User: The target is an antibiotic biosynthesis monooxygenase from Actinomycetes. The site mixes hydrophobic side chains with acidic and basic ones, so a binder has to cover a greasy surface while accommodating charges of both signs. How does this 87-residue minibinder meet that problem?

Target sequence: MAYVVLATWIAKPGEADAIRKILETVTPGNRAEEKVLAFQAHVSKDDPNTFVLYEKYADASGYADHRGTEAFKTHVLGDAIPRLADRTVREFETIE

Starting binder: MSSAEKILELLEEAEKESVELLKSEGASEEIIEKLKRNFEEAKRLAAEGSPKLVDFLYEVIEDMANENQFELGDILADLIKGIVAVL

This is the structural model for those sequences.
């Protein structure tokens, strides 16, 4: 059973390009993490400030490991988070 | 002024600014007290010269984002940049 995270990020007005660049920057490294099975960021076609992150991990420890990386601290916590107007994170287990 | 004294001043100023922001946004007393306890811990780490100070502040950013306090991220990210510059 895999561990899935769906995160929705709403950028502040004028921050969407910065958020997109951050997501482009972190995606290759996120995908290379041992327990990351999939990582894909999406931008809404209806609202350019809305992003959805699909994250799939081998288990919950994979998500914990991800949040402890230097890339997560620097690019997500230190750069992306301050640019958001809203953030939700929902966690799921896969149905086989 | 020593590096520790400079860092403690940065922490005091950031705490004041952060508490004022939370009050202006109507944050609960519970969230405000949690933030103050986080700054108390940060000051303790700074006084000890702990290498964990910056990582702890990143944890505070995430904890506050989980409480929908995203604007604190600007204050805390700037604080981290200021601390790193002193180190």
């Amino acid at each position: 059973m895999a561990y899935v995270v769906l995160a929705t990020w709403i950028a502040k007005p004028g921050e969407a390009d910065a958020i997109r660049k951050i997501l482009e920057t972190v995606t290759p490294g996120n995908r290379a993490e041992e327990k990351v099975l999939a990582f894909q960021a999406h931008v809404s076609k209806d609202d350019p400030n809305t992003f959805v992150l699909y994250e799939k991990y081998a288990d919950a420890s994979g998500y914990a490991d991800h949040r402890g990386t230097e890339a997560f601290k620097t690019h997500v916590l230190g750069d992306a988070i301050p640019r958001l107007a809203d953030r939700t994170v929902r966690e799921f287990e896969t149905i086989e | 002024m020593s590096s520790a004294e400079k860092i403690l001043e940065l922490l005091e100023e950031a705490e004041k600014e952060s508490v004022e922001l939370l009050k202006s946004e109507g944050a609960s007393e519970e969230i405000i007290e949690k933030l103050k306890r986080n700054f108390e811990e940060a000051k303790r780490l700074a006084a000890e010269g702990s290498p964990k100070l910056v990582d702890f502040l990143y944890e505070v950013i995430e904890d506050m984002a989980n409480e929908n306090q995203f604007e604190l991220g600007d204050i805390l990210a700037d604080l981290i940049k200021g601390i790193v510059a002193v180190l």

Reply: Every structure and outcome here is computed, and none comes from a measurement. The binder presents its third and fourth helices to the site. From helix 3, Tyr58, Ile61, Glu62 and Ala65 together cover the target's Leu77 and Ile81. Glu62 also forms a salt bridge with target Arg67, Asp55 pairs with target Lys73 while lying near the like-charged target Glu70, and Asn66 hydrogen-bonds to target Arg87.

From helix 4, Phe70 lies along the target's Leu84 to Arg87, Glu71 pairs with target Lys12, and Ala77 rests against target Gly78.

User: Tell me what E62Y in the binder does to affinity for the target.

Reply: It lowers the predicted affinity. Glu62, on helix 3, pairs with target Arg67 and leans against target Leu77, whereas the tyrosine mutant cannot be placed on the target with confidence. Tyrosine is neutral and bulkier, so the lost salt bridge, the added size or both may be responsible. The starting binder remains the best design so far.

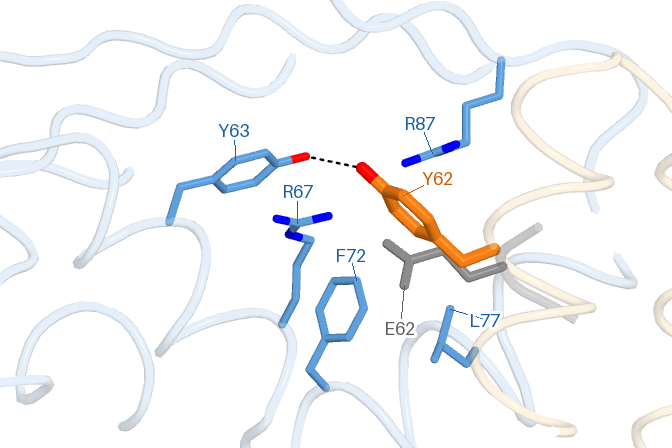
E62Y is shown with the old side chain in gray, the new one in orange, and target Tyr63, Arg67, Phe72, Leu77 and Arg87 in blue. Throughout, dashed lines are the polar contacts of just the one model drawn; the text goes by what most predictions agree on, which may be fewer bonds.

User: Does G73T undermine what the best design so far already does well?

Reply: No, it is predicted to build on it. Binder Gly73, in helix 4, only grazes target Pro82, while threonine reaches target Ile81 and packs against it. A small side chain probably fills space that glycine leaves empty beside this hydrophobic residue. G73T is carried forward.

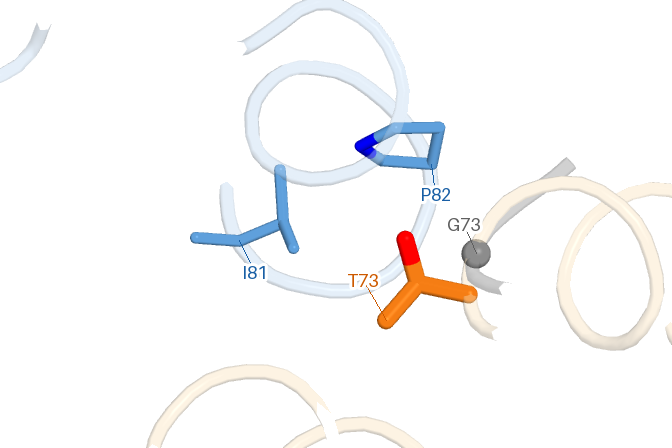
G73T is shown with target Ile81 and Pro82.

User: Suppose E62F were introduced. What would happen to binding?

Reply: It would be expected to weaken greatly. The glutamate's contacts with target Arg67 and Leu77 give way to a complex with no reliable arrangement. Like tyrosine, phenylalanine puts an uncharged ring where an acid faces an arginine, which suggests that the charge pair matters. Glu62 stays.

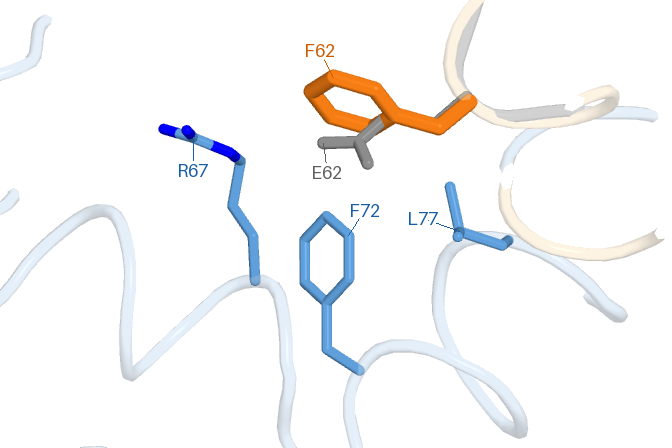
E62F is shown with target Arg67, Phe72 and Leu77.

User: Tell me how A65W affects affinity.

Reply: It lowers it sharply in the prediction. Binder Ala65, on helix 3, sets its methyl group against target Ile81, and with tryptophan no dependable binding mode emerges. A hydrophobic neighbour does not guarantee spare room, and the indole is probably too large. Alanine is kept.

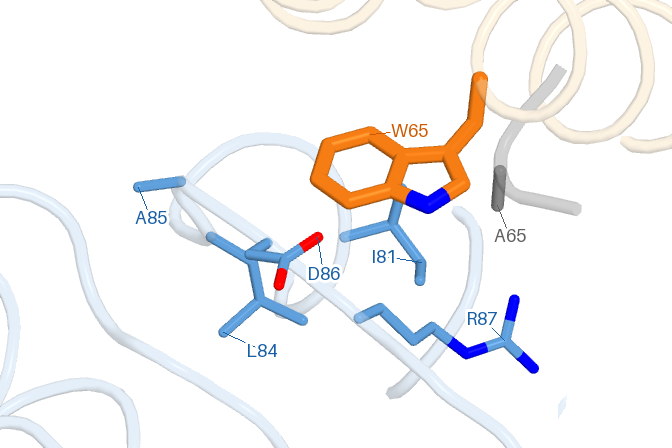
A65W is shown with target Ile81, Leu84, Ala85, Asp86 and Arg87.

User: Does A77T undercut the best design so far?

Reply: Yes, predicted binding is far worse. Binder Ala77, on helix 4, meets target Gly78, whose lack of a side chain allows a close approach. The threonine mutant has no trustworthy placement, perhaps because its branched, polar side chain does not fit so near the target's backbone. Ala77 remains.

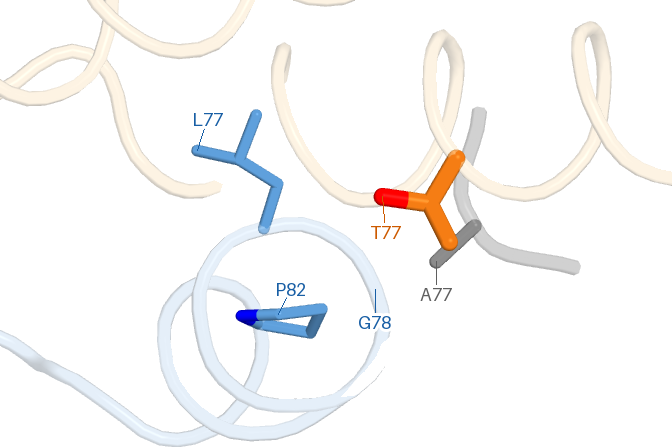
A77T is shown with target Leu77, Gly78 and Pro82.

User: Suppose the binder carried F70W. How would it fare?

Reply: Its binding is predicted to weaken. In the best design so far, Phe70 on helix 4 touches target Ile81 as well as Leu84, Ala85, Asp86 and Arg87. Tryptophan keeps all of these and adds a hydrogen bond to the backbone of target Ala85, while binder Ala77 gains contact with target Pro82. The contacts do not explain the decline. Phe70 is retained.

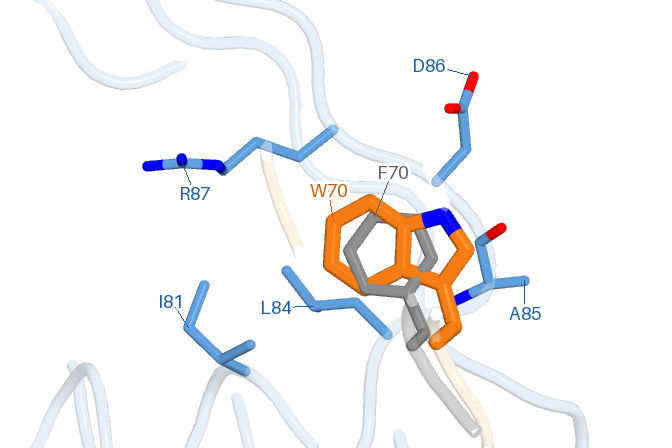
F70W is shown with target Ile81, Leu84, Ala85, Asp86 and Arg87.

User: Tell me what F70I does to affinity.

Reply: It greatly reduces the computed affinity. Phenylalanine spreads over target Ile81 and the stretch from Leu84 to Arg87, but with isoleucine the binder's position becomes uncertain. Taken with the tryptophan mutant, this suggests that the surface suits a flat ring of moderate size, and that being hydrophobic is not enough. Phe70 stays.

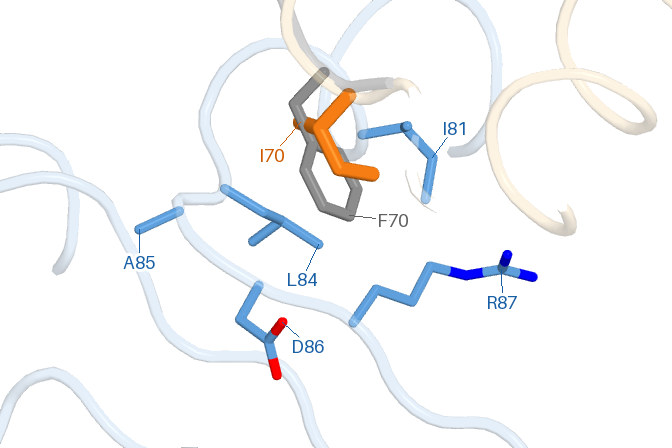
F70I is shown with target Ile81, Leu84, Ala85, Asp86 and Arg87.

User: Does N68W undermine what the binder already does well?

Reply: Yes, and severely, according to the prediction. Binder Asn68 sits in the loop between helices 3 and 4, just brushing target Asp86 and Arg87. The tryptophan mutant yields no convincing complex. A large, mostly nonpolar ring may be a poor match for these charged neighbours, and the substitution is dropped.

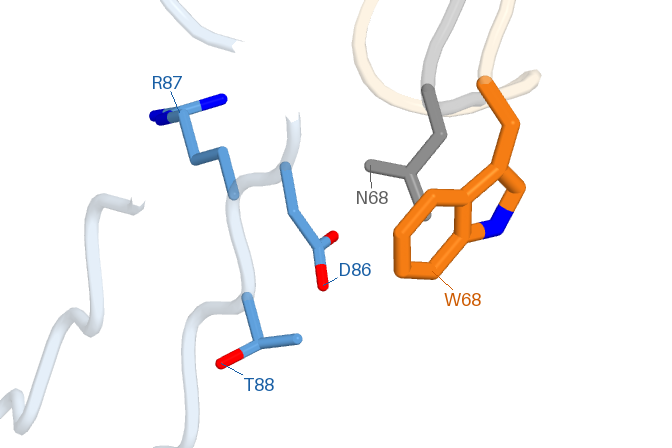
N68W is shown with target Asp86, Arg87 and Thr88.

User: Suppose A77D were introduced. What would happen?

Reply: Binding would be expected to fall steeply. Alanine's fit against target Gly78 is replaced by no well-defined interface. Threonine and aspartate are both larger and more polar than alanine, so crowding could explain both mutants, and aspartate may also pay for burying a charge. Ala77 is kept.

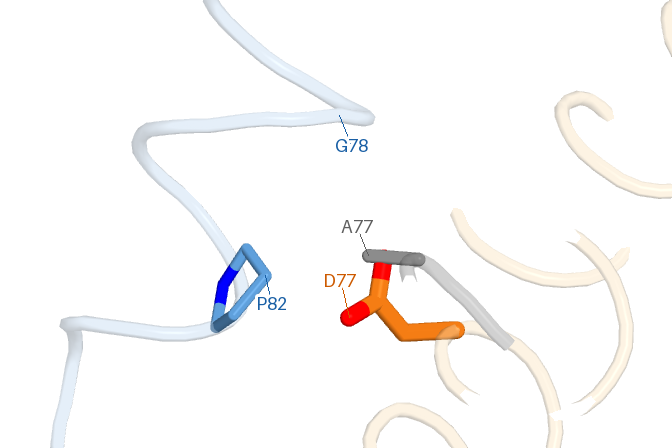
A77D is shown with target Gly78 and Pro82.

User: Tell me what T73N does to affinity for the target.

Reply: It lowers the modelled affinity by a wide margin. Binder Thr73 lies against target Ile81, while the asparagine mutant cannot be positioned reliably. Threonine offers a methyl group that both glycine and asparagine lack, which may be why it fares best of the three. Thr73 stays.

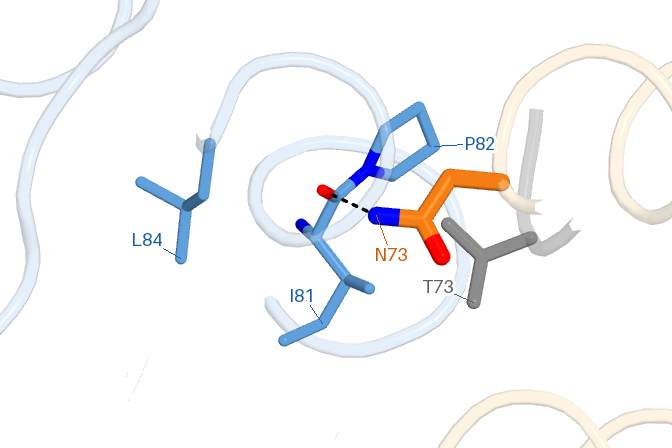
T73N is shown with target Ile81, Pro82 and Leu84.

User: Does N68K undercut the best design so far?

Reply: No, it builds on it, with a large predicted gain. Where asparagine hardly reaches the target from the binder's loop, lysine forms a salt bridge with target Asp86 and hydrogen-bonds to target Thr88 and the backbone of target Arg87. Binder Thr73 also picks up contact with target Pro82. A long, flexible side chain with a positive tip seems to suit this strand as neither asparagine nor tryptophan does. N68K is carried forward with G73T.

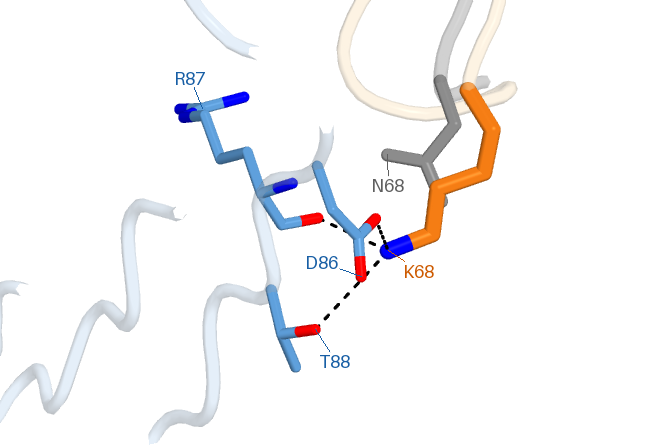
N68K is shown with target Asp86, Arg87 and Thr88.

User: Suppose D74R were added. What would happen to binding?

Reply: It is predicted to improve. Binder Asp74, on helix 4, rests on target Pro82. Arginine keeps that contact, hydrogen-bonds to the proline's backbone and forms a salt bridge with target Glu15. It also comes near the positive charge of target Lys12, but the new interactions apparently outweigh any repulsion. D74R joins the best design so far.

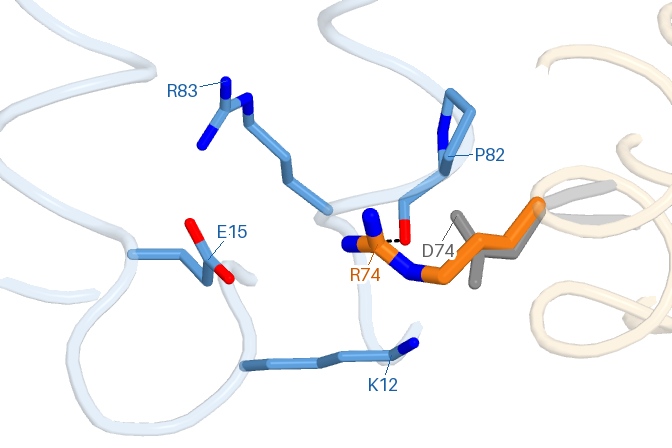
D74R is shown with target Lys12, Glu15, Pro82 and Arg83.

User: Tell me what R74E does to affinity.

Reply: It leaves the predicted affinity about the same. Glutamate gives up the salt bridge to target Glu15 and the backbone hydrogen bond, but still touches target Pro82 and turns target Lys12 into a salt-bridge partner. With both charges available on the target, reach may matter more than sign, since arginine and glutamate are both longer than aspartate. Arg74 is retained.

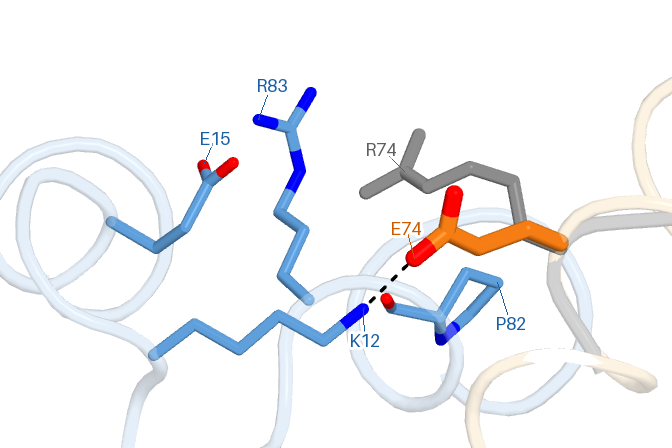
R74E is shown with target Lys12, Glu15, Pro82 and Arg83.

User: Does K68Y undermine what the binder already does well?

Reply: Yes, computed binding is much poorer. Lysine's salt bridge with target Asp86 and its hydrogen bond to the backbone of target Arg87 disappear, and tyrosine merely skims those residues and Thr88. Binder Arg74 also loses its packing against target Pro82. This supports the idea that the loop position benefits from a positive charge rather than bulk. Lys68 stays.

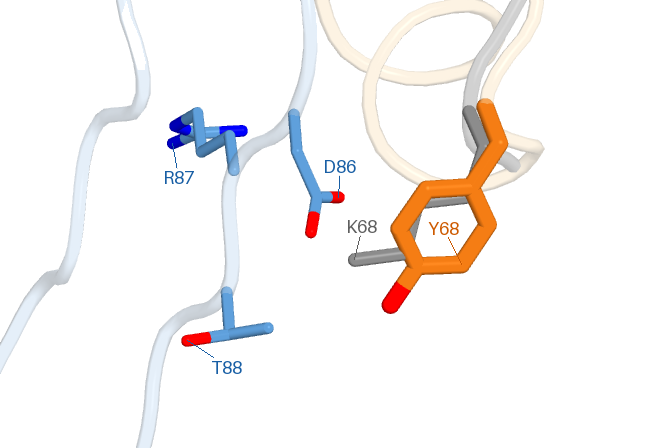
K68Y is shown with target Asp86, Arg87 and Thr88.

User: Suppose E71N were introduced. How would binding respond?

Reply: It would be expected to improve. Binder Glu71, on helix 4, forms a salt bridge with target Lys12, and asparagine makes a hydrogen bond to the same residue. That exchange does not by itself explain the gain, although exposed salt bridges often contribute little because water competes for both charges. E71N is carried forward.

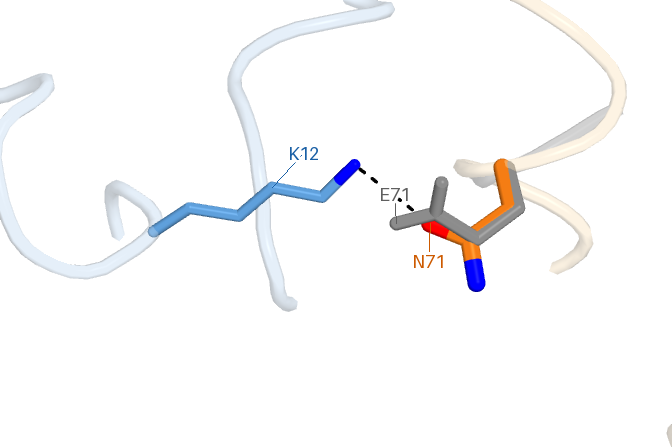
E71N is shown with target Lys12.

User: Tell me how Y58D affects affinity.

Reply: It lowers the predicted affinity a great deal. Binder Tyr58, on helix 3, lies against target Lys73 and Leu77. Aspartate still touches both, so the contact partners alone do not account for the loss. A short, charged side chain probably covers the leucine and the lysine's hydrocarbon stem much less well than a ring does. Tyr58 is kept.

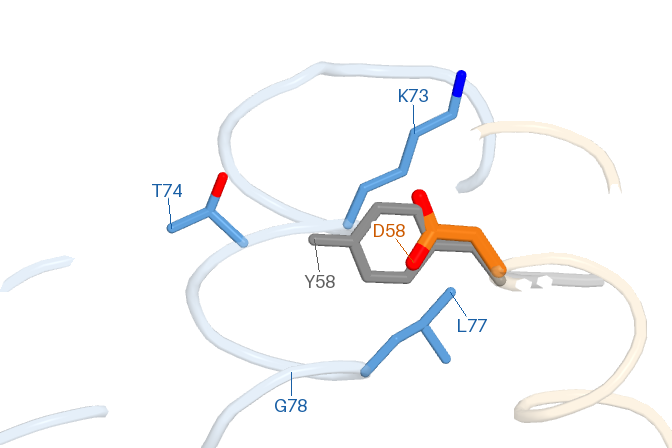
Y58D is shown with target Lys73, Thr74, Leu77 and Gly78.

User: Which design is best overall?

Reply: The one carrying N68K, E71N, G73T and D74R. It is predicted to bind far better than the starting binder, and its interface is modelled with confidence.

Its sequence is: MSSAEKILELLEEAEKESVELLKSEGASEEIIEKLKRNFEEAKRLAAEGSPKLVDFLYEVIEDMANEKQFNLTRILADLIKGIVAVL

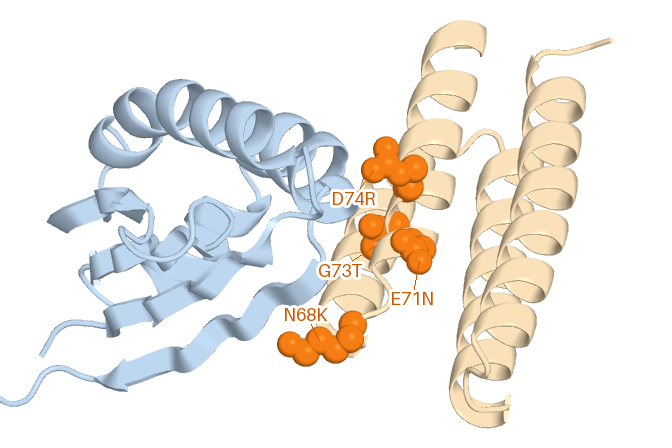
The whole final complex is shown with the target in pale blue, the binder in pale orange, and the side chains that differ from the start as orange spheres.

User: What does this target want from a binder?

Reply: The predictions favor close-fitting cover for the target's Leu77, Gly78, Ile81 and the stretch from Leu84 to Arg87. On the binder, that means rings at Tyr58 and Phe70, small side chains at Ala65 and Ala77, and threonine at position 73. Binder Asp55, Ile61 and Asn66 also make contact, but no mutant tests them.

Around that patch, they favor an acid at binder position 62 facing target Arg67, and a lysine at 68 facing target Asp86. Binder position 74 does well with the long side chain of either arginine or glutamate, and position 71 does better with neutral asparagine than with glutamate.

They disfavor aromatic rings at binder positions 62, 65 and 68, larger polar residues at 77, asparagine at 73, aspartate at 58, and either tryptophan or isoleucine in place of Phe70.